# Nanobody designs against 8-oxo-dGTP diphosphatase

Target, 8-oxo-dGTP diphosphatase: MKHLNIAVGIIRNPHQEIFITRRAADSHMAGFWEFPGGKVEAGETVEQALYRELLEETGIYVHQIQFVDVLEHRFSDRIVTLNFYLVEEWRGEPSGREGQLGRWVKQSELCENEFPEANASIIKLLLAQASRAL

Starting nanobody (numbered sequentially, not by an antibody scheme): QGQLVESGGGLVQPGGSLRLSCADAGDLISRSVVAWYRQAPGKERELVARINLFDSTNYADFVKGRFTISRDNAKSTLYLQMNSLKPEDTAMYYCARIVGLENNGLYIYWGQGTRVTVSA

This is the structural model for those sequences.
């Protein structure tokens, strides 16, 4: 059984928009939107992995993060632990890198069906938070 | 930096209620993932309830609706309302602020604990 530890960044600007990415359309998985992030490598903390992945995938230098939650998702061949961090302070402008498309989406307009099933819980949390802000 | 201080524990009869409080002089409860854990004699520390950064709550299965976690951000205080207490709830109860992850688990700041004893 393979265990993957994933750092995931919820990059949110002052307009309550979240930066999301998608692989360019050369594979079927490229049809889903994702939060930027990636595997924690040997010798890294989750925070170090997050800083590295966000620079590589979006081009930003993160200044601070806030831990949101951790979710475990069991697949037939692996267990994936998703570590979510809120990122509201950075240097640079997010863009899709590494062959990715990037866009801002209003937090209140996130659509669960556009993301992999593993993200369902965090999408629901973000939608609920947006509705309380009125 | 901030110190977590629990209070409200004590001796109570089965079926009784207690309200645990946890104060944080560092004023970090409102901006953190916070939780109550417990440890019974001879057992490992276990999660009772958690509030994540976005105020979503998670309860251990053994709680079965008897306990309610909450926080008062203005007072920087975390609460655990415990109702319908059973002898198996006897344990040391710890307030926790979960800062993030280390390679093998959560990085947690612990309080010193408050004892709850449920007996006839």
């Amino acid at each position: 059984m393979k265990h993957l530890n994933i750092a995931v960044g919820i990059i949110r600007n002052p307009h309550q928009e979240i930066f999301i990415t998608r692989r360019a359309a050369d594979s079927h998985m490229a049809g889903f939107w994702e939060f930027p992030g990636g595997k924690v490598e040997a010798g890294e903390t989750v925070e170090q992995a997050l800083y590295r992945e966000l620079l590589e995938e979006t081009g930003i230098y993160v200044h601070q993060i806030q831990f949101v939650d951790v979710l475990e998702h069991r697949f037939s061949d692996r267990i994936v632990t998703l570590n979510f961090y809120l990122v509201e302070e950075w240097r640079g402008e997010p863009s899709g890198r590494e062959g990715q498309l990037g866009r801002w989406v209003k937090q209140s307009e996130l659509c669960e069906n556009e993301f992999p099933e593993a993200n369902a819980s965090i999408i629901k949390l973000l939608l609920a938070q947006a509705s309380r802000a009125l | 930096q901030g110190q977590l201080v629990e209070s409200g524990g004590g001796l109570v009869q089965p079926g009784g209620s207690l309200r645990l409080s946890c104060a944080d002089a560092g004023d970090l409860i409102s901006r953190s993932v916070v939780a109550w854990y417990r440890q019974a004699p001879g057992k490992e520390r276990e999660l009772v309830a958690r509030i994540n950064l976005f105020d979503s709550t998670n309860y251990a299965d053994f709680v079965k609706g008897r306990f309610t976690i909450s926080r008062d951000n203005a007072k920087s205080t975390l609460y655990l309302q415990m109702n319908s207490l059973k002898p198996e709830d006897t344990a040391m109860y710890y307030c926790a602020r979960i800062v993030g992850l280390e390679n093998n688990g959560l990085y947690i700041y612990w309080g010193q604990g408050t004892r709850v004893t449920v007996s006839a």

All structures and binding outcomes here were predicted, and none was checked by experiment.

## Design 1

The starting nanobody, the first reference, received R31Q in CDR1 and N103R in CDR3. Arg31 had grazed target Gln66, and Asn103 had grazed target Glu44 and Thr45. The variant's predicted affinity, set against the reference, came out about even, and neither change was kept. Gln31 made a backbone hydrogen bond to target Gln66, while Arg103 only brushed target Gly43. Both positions seemed too peripheral to matter much.

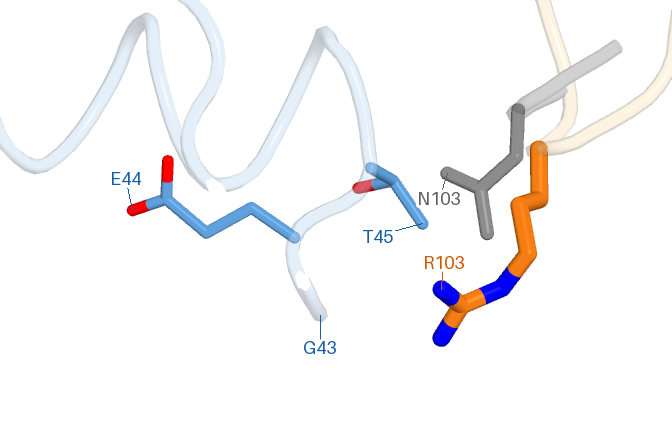
N103R near target Gly43, Glu44 and Thr45, with the old side chain gray, the new one orange and target residues blue. Each close-up shows one of several predicted models, with close polar atoms joined by dashes; the text counts only contacts that most of the models share.

## Design 2

N58K in CDR2 was combined with G100I and I108F in CDR3. Gly100 had lightly touched target Phe67 and Tyr85; the other two had no steady contact. Once these changes were in the sequence, predicted affinity was higher, and this became the reference.

Ile100 packed against target Phe67 and Asn83, while Lys58 and Phe108 stayed off the interface. Elsewhere in the binder, Glu102 gained packing on target Thr45, Asn104 gained hydrogen bonds to the backbone of target Glu44 and Val46, and Ile98 lost its packing on Phe67. Replacing flexible glycine with a hydrophobic side chain may have filled a gap and settled CDR3, although no change was tested alone.

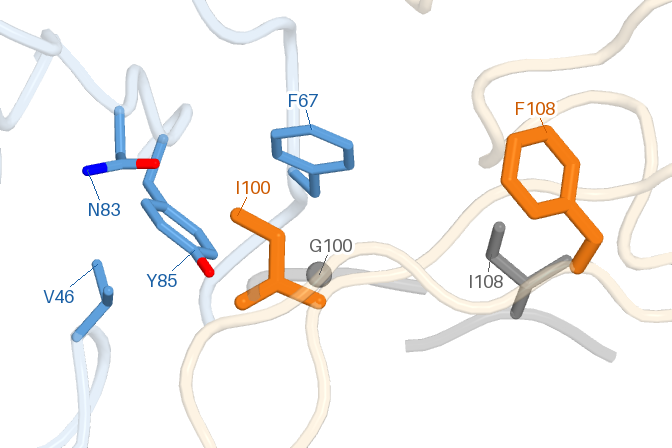
G100I and I108F, with target Val46, Phe67, Asn83 and Tyr85.

## Design 3

E102D and G105R both altered CDR3, where Glu102 had rested on target Thr45 and Gly105 had made no lasting contact. In their presence, predicted binding appeared diminished, and the reference stood. Asp102 still met Thr45 and Arg105 found no partner, so the contacts did not explain the loss.

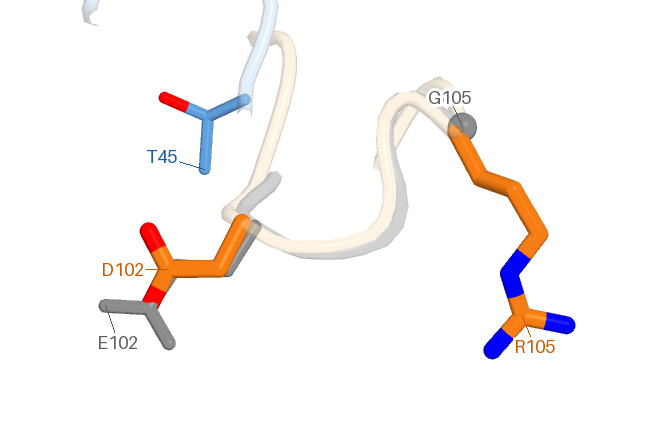
E102D and G105R, with target Thr45.

## Design 4

This design carried N52D and F54G in CDR2, plus E102F. Asn52 had hydrogen-bonded to target Asp69, and Glu102 had lain against target Thr45. Phe54 had nestled among target Val68, Leu86, Leu125, Leu126 and Gln129, with a backbone hydrogen bond to Arg132. Computed affinity came out far behind the reference. No reliable complex emerged. Plausibly, glycine left a hydrophobic patch uncovered and aspartate repelled Asp69.

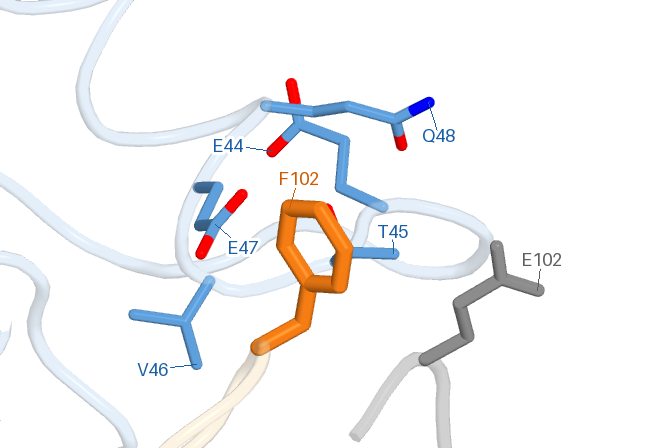
E102F laid onto the earlier design's pose, beside target Glu44 through Gln48.

## Design 5

The changes were D55E, I98Q and N104R. Asp55 had skimmed target Arg132, and Ile98 target Phe67. Asn104 had bonded to the backbone of target Glu44 and Val46 and packed against Thr45 and Val46. With all three in place, expected affinity was much lower. The nanobody could not be placed with confidence. Arginine may have been too long to reproduce the small amide's hydrogen bonds, though the other changes could also have contributed.

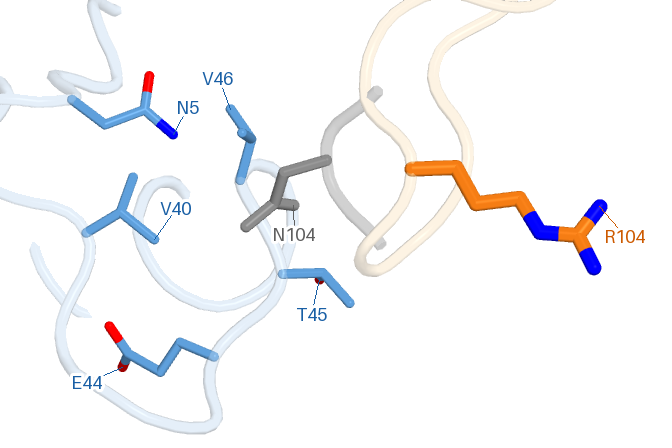
N104R laid onto the earlier design's pose, near target Glu44, Thr45 and Val46.

## Design 6

L53Q, I100Q and N104Q introduced three glutamines. Leu53 in CDR2 had packed against target Gln66, Phe67, Val68 and Leu86, its backbone hydrogen-bonded to that of Val68. Ile100 had covered target Phe67 and Asn83, and Asn104 had held the target backbone at Glu44 and Val46. Modelled binding appeared greatly diminished relative to the reference. There was no dependable pose, but burying polar amides where two hydrophobic side chains had been was a likely cost.

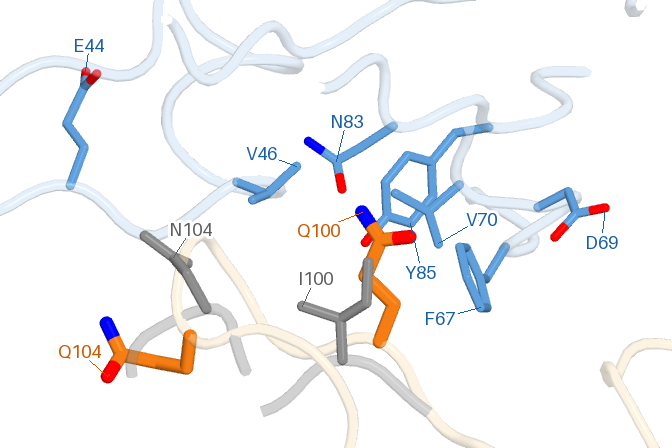
N104Q and I100Q laid onto the earlier design's pose, near target Glu44, Val46, Phe67 and Asn83.

## Design 7

R50G and S56K in CDR2 accompanied I100V. Arg50 had formed a salt bridge with target Asp69, Ser56 had leaned on target Leu125, and Ile100 on target Phe67 and Asn83. Set against the reference, predicted affinity came out far behind. The binding geometry was uncertain. Glycine could not supply the salt bridge, a probable penalty that could not be separated from the added lysine or shorter valine.

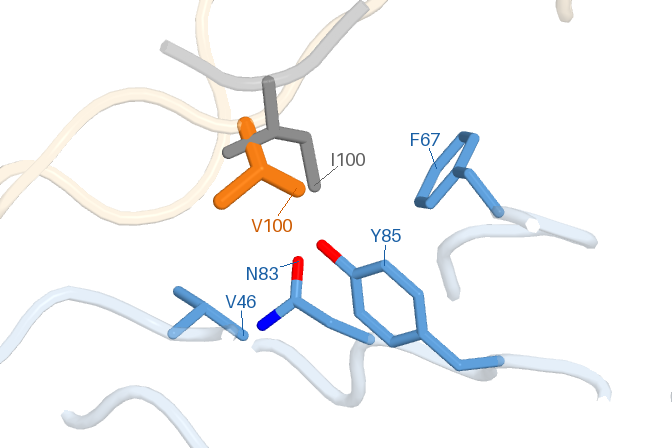
I100V, with target Val46, Phe67, Asn83 and Tyr85.

## Design 8

F54T was paired with L106V in CDR3. Phe54 had occupied the hydrophobic patch between target strand residues Val68 and Leu86 and helix residues Leu125 and Leu126; Leu106 had just reached target Val70. Once both were in the sequence, computed affinity was much lower. No convincing pose was found. Threonine was probably too small and polar to replace the ring, though Val106 may have shared the blame.

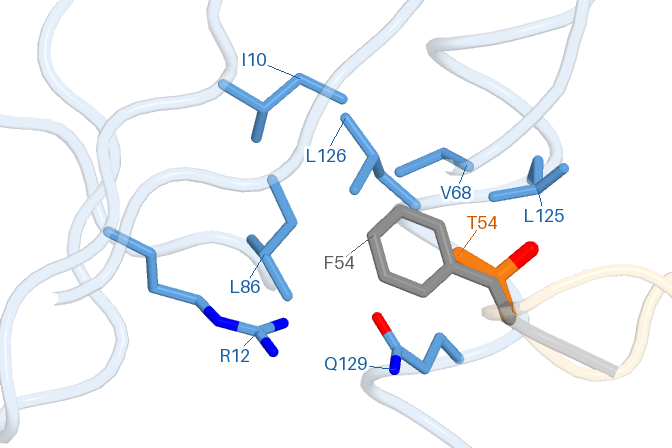
F54T laid onto the earlier design's pose, among target Val68, Leu86, Leu125 and Leu126.

## Design 9

L101A and Y107R changed two CDR3 residues with no steady target contact in the reference, although Leu101 had packed against target Val46 and Asn83 in the starting design. In their presence, predicted binding appeared greatly enhanced, and this became the reference.

Neither new residue engaged the target. Binder Ile100 even lost its packing on target Asn83, as did Glu102 on target Thr45, so the contacts did not account for the gain. An effect on the loop's preferred shape was one possibility.

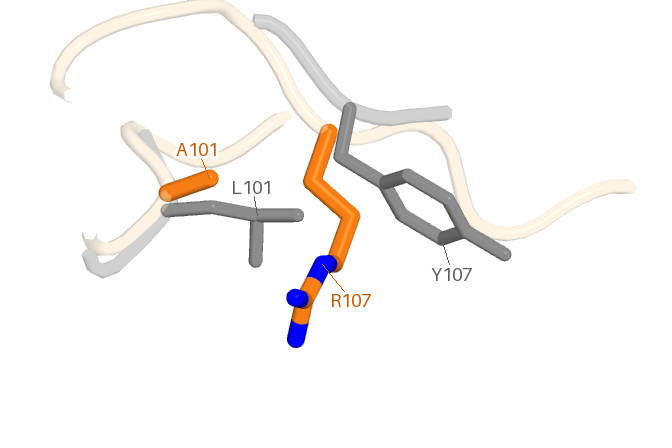
L101A and Y107R, with no target residue close enough to be drawn.

## Design 10

N52V and I98Y came next. Asn52 had both packed against and hydrogen-bonded to target Asp69, while Ile98 had grazed target Phe67. Modelled affinity came out far behind the new reference. The complex could not be modelled reliably. Valine's side chain cannot donate a hydrogen bond to Asp69, and tyrosine may have crowded the base of CDR3.

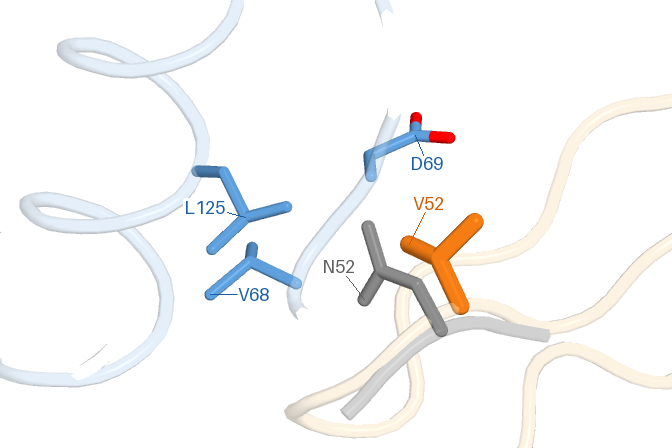
N52V, with target Val68, Asp69 and Leu125.

## Design 11

N52D and F54G returned without E102F, replacing the amide that bonded to target Asp69 and the ring that covered the target's hydrophobic patch. With this pair in the sequence, predicted affinity was much lower than the reference's. Again no trustworthy pose emerged, suggesting that these CDR2 changes had been enough to explain design 4.

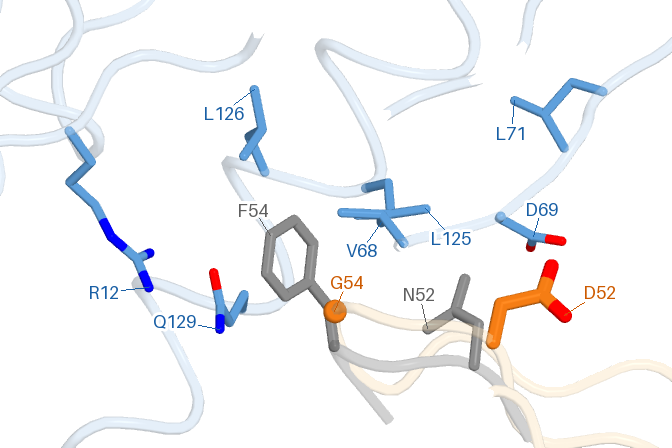
F54G and N52D laid onto the earlier design's pose, near target Val68, Asp69, Leu125 and Leu126.

## Design 12

N52E and S56R put charges into CDR2, where Asn52 had bonded to target Asp69 and Ser56 had rested on target Leu125. In their presence, computed binding appeared sharply diminished. The pose was too uncertain to read contacts from. Glutamate would face a like charge at Asp69, and arginine may have been too bulky for the serine's place.

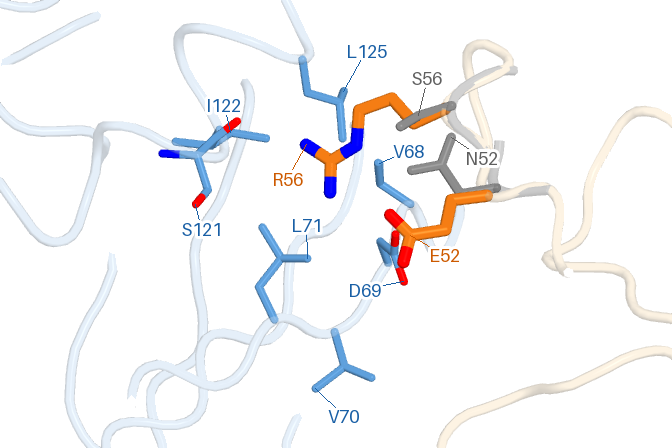
S56R and N52E laid onto the earlier design's pose, near target Asp69, Leu71 and Leu125.

## Design 13

I98Y and V99A altered neighbouring CDR3 residues that had each lightly touched target Phe67. The variant's expected affinity fell far behind the reference. Tyr98 still brushed Phe67, and Ala99 had no steady contact. Such small differences hardly explained the loss; the original branched side chains may have supported the loop itself.

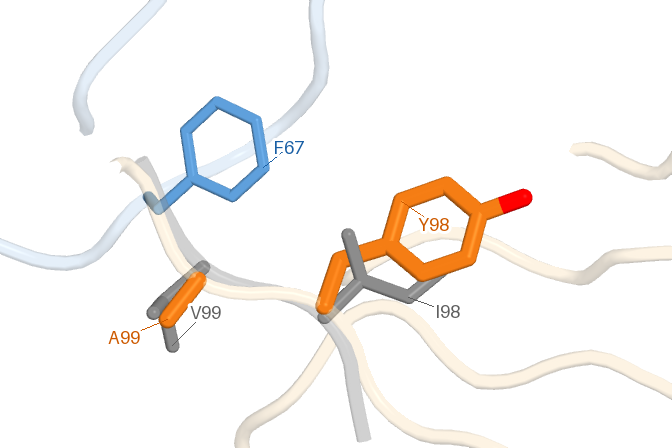
I98Y and V99A, with target Phe67.

## Design 14

L53I was combined with L106V. Leu53 had lain against target Gln66, Phe67, Val68 and Leu86 and paired with the Val68 backbone; Leu106 had skimmed target Val70. Once both changes were made, predicted affinity was much lower.

Ile53 kept the other packing but lost Phe67 and the backbone hydrogen bond. Val106 had no steady contact, and binder Asn52 stopped packing against target Asp69. Branching closer to the backbone may have disturbed the pairing of CDR2 with the target strand. However, L106V also appeared in design 8 and could not be cleared.

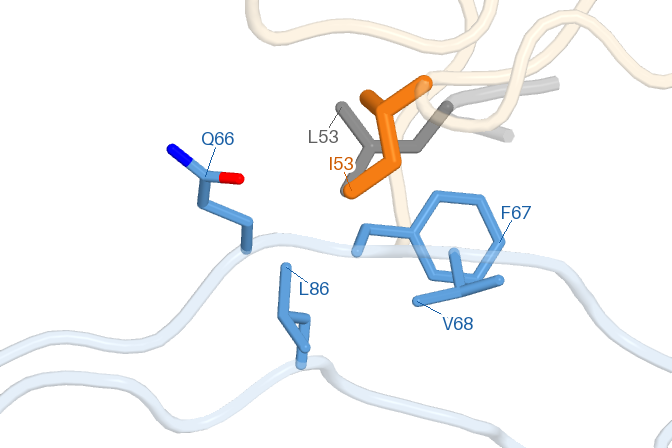
L53I, with target Gln66, Phe67, Val68 and Leu86.

## Design 15

The changes were R31H and F54N. Arg31 had only brushed target Gln66, whereas Phe54 had filled the target's leucine-rich patch. In their presence, modelled binding appeared far weaker than the reference's. No reliable placement was found. Since position 31 had accepted glutamine in design 1, the small polar residue at 54 was the likelier cause.

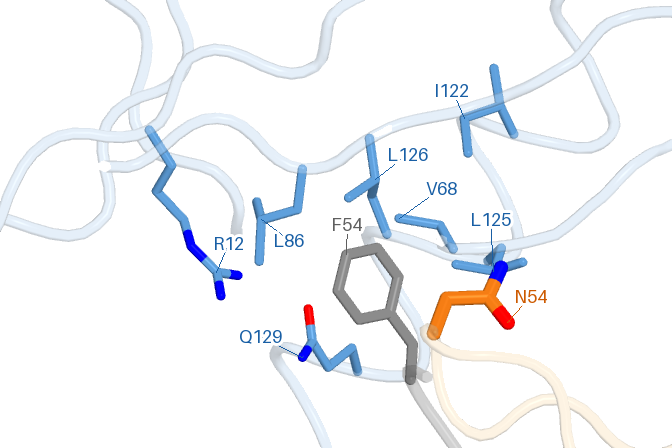
F54N laid onto the earlier design's pose, among target Val68, Leu86, Leu125 and Leu126.

## Design 16

N52D was now paired with F54S, again changing the residues that met target Asp69 and the hydrophobic patch. Set against the reference, computed affinity came out far behind. The pose remained unresolved. Serine, like glycine, presumably offered too little nonpolar surface, while aspartate again brought like charges together.

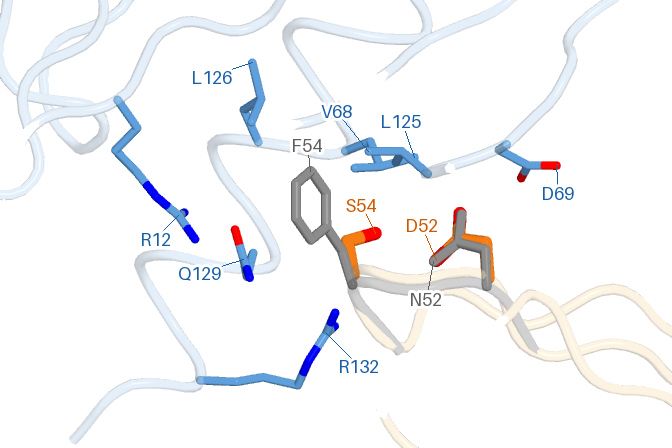
F54S and N52D laid onto the earlier design's pose, near target Val68, Asp69, Leu125 and Arg132.

## Design 17

S56R came with I100L. In the reference, Ser56 had packed against target Leu125, and Ile100 against target Val46 and Phe67. With both in the sequence, predicted affinity was much lower.

Arg56 retained Leu125, and Leu100 added target Asn83 and Tyr85, but binder Leu53 lost its packing on target Gln66 and Phe67. Either change might have shifted the nanobody, widening CDR3 contact at the expense of CDR2.

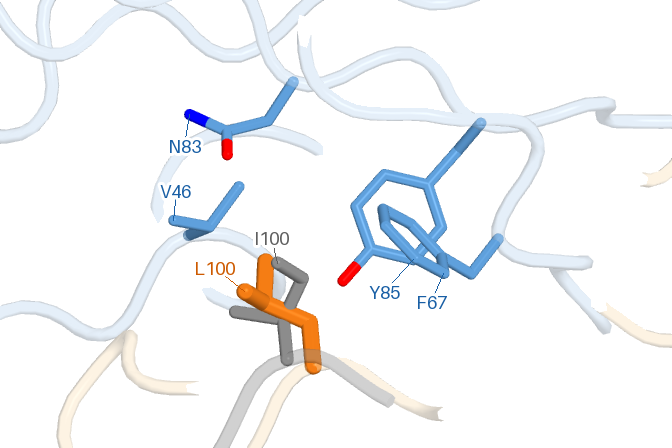
I100L, with target Val46, Phe67, Asn83 and Tyr85.

## Design 18

R31N and V33K altered CDR1, where Arg31 had grazed target Gln66 and Val33 had sat against target Phe67. In their presence, predicted binding appeared greatly diminished, and the reference stood. No credible complex was obtained. A long, charged lysine probably fitted poorly where compact valine had met the aromatic ring.

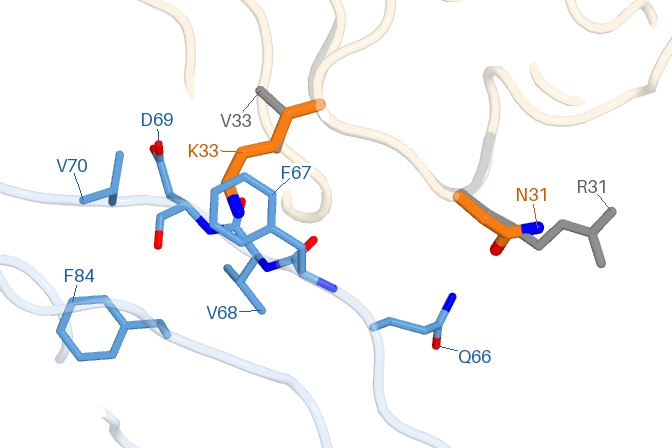
V33K and R31N laid onto the earlier design's pose, near target Gln66, Phe67 and Asp69.

## The best design

Design 9 was the best overall, with predicted binding far better than the start. It carried N58K, G100I and I108F from design 2, plus L101A and Y107R.

Final sequence: QGQLVESGGGLVQPGGSLRLSCADAGDLISRSVVAWYRQAPGKERELVARINLFDSTKYADFVKGRFTISRDNAKSTLYLQMNSLKPEDTAMYYCARIVIAENNGLRFYWGQGTRVTVSA

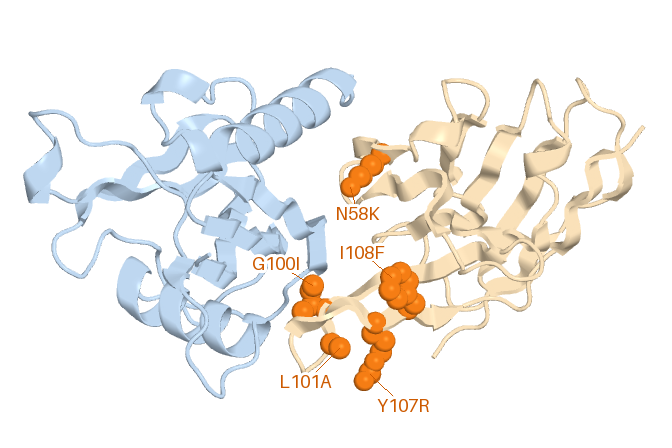
The final complex, with the target pale blue, the binder pale orange and side chains that differ from the start as orange spheres.

## What the predictions favored

The predictions favored a binder gripping the target strand from Gln66 to Asp69, mainly through CDR2. Binder Arg50 offered target Asp69 a positive charge, and Asn52 offered it a neutral hydrogen-bond donor. Leu53 supplied packing and backbone pairing with target Val68, while the large aromatic Phe54 covered target Val68, Leu86, Leu125 and Leu126. Beside them, small Ser56 suited target Leu125.

The other loops did best with the branched hydrophobic Val33 and Ile100 against target Phe67, and the short amide of Asn104 at the backbone of target Glu44 and Val46. Binder Ala101 and Arg107 were favored as a pair despite making no steady contact.

The predictions disfavored designs with glycine at binder position 50, acids or valine at 52, small or polar residues at 54, long basic side chains at 33 or 56, or the replacements tried at 98 and 104. Even conservative swaps at 53, 100 and 106 appeared only in much poorer designs. Because changes always came in groups, these preferences remained inferences, best supported for the amide at 52 and the aromatic ring at 54.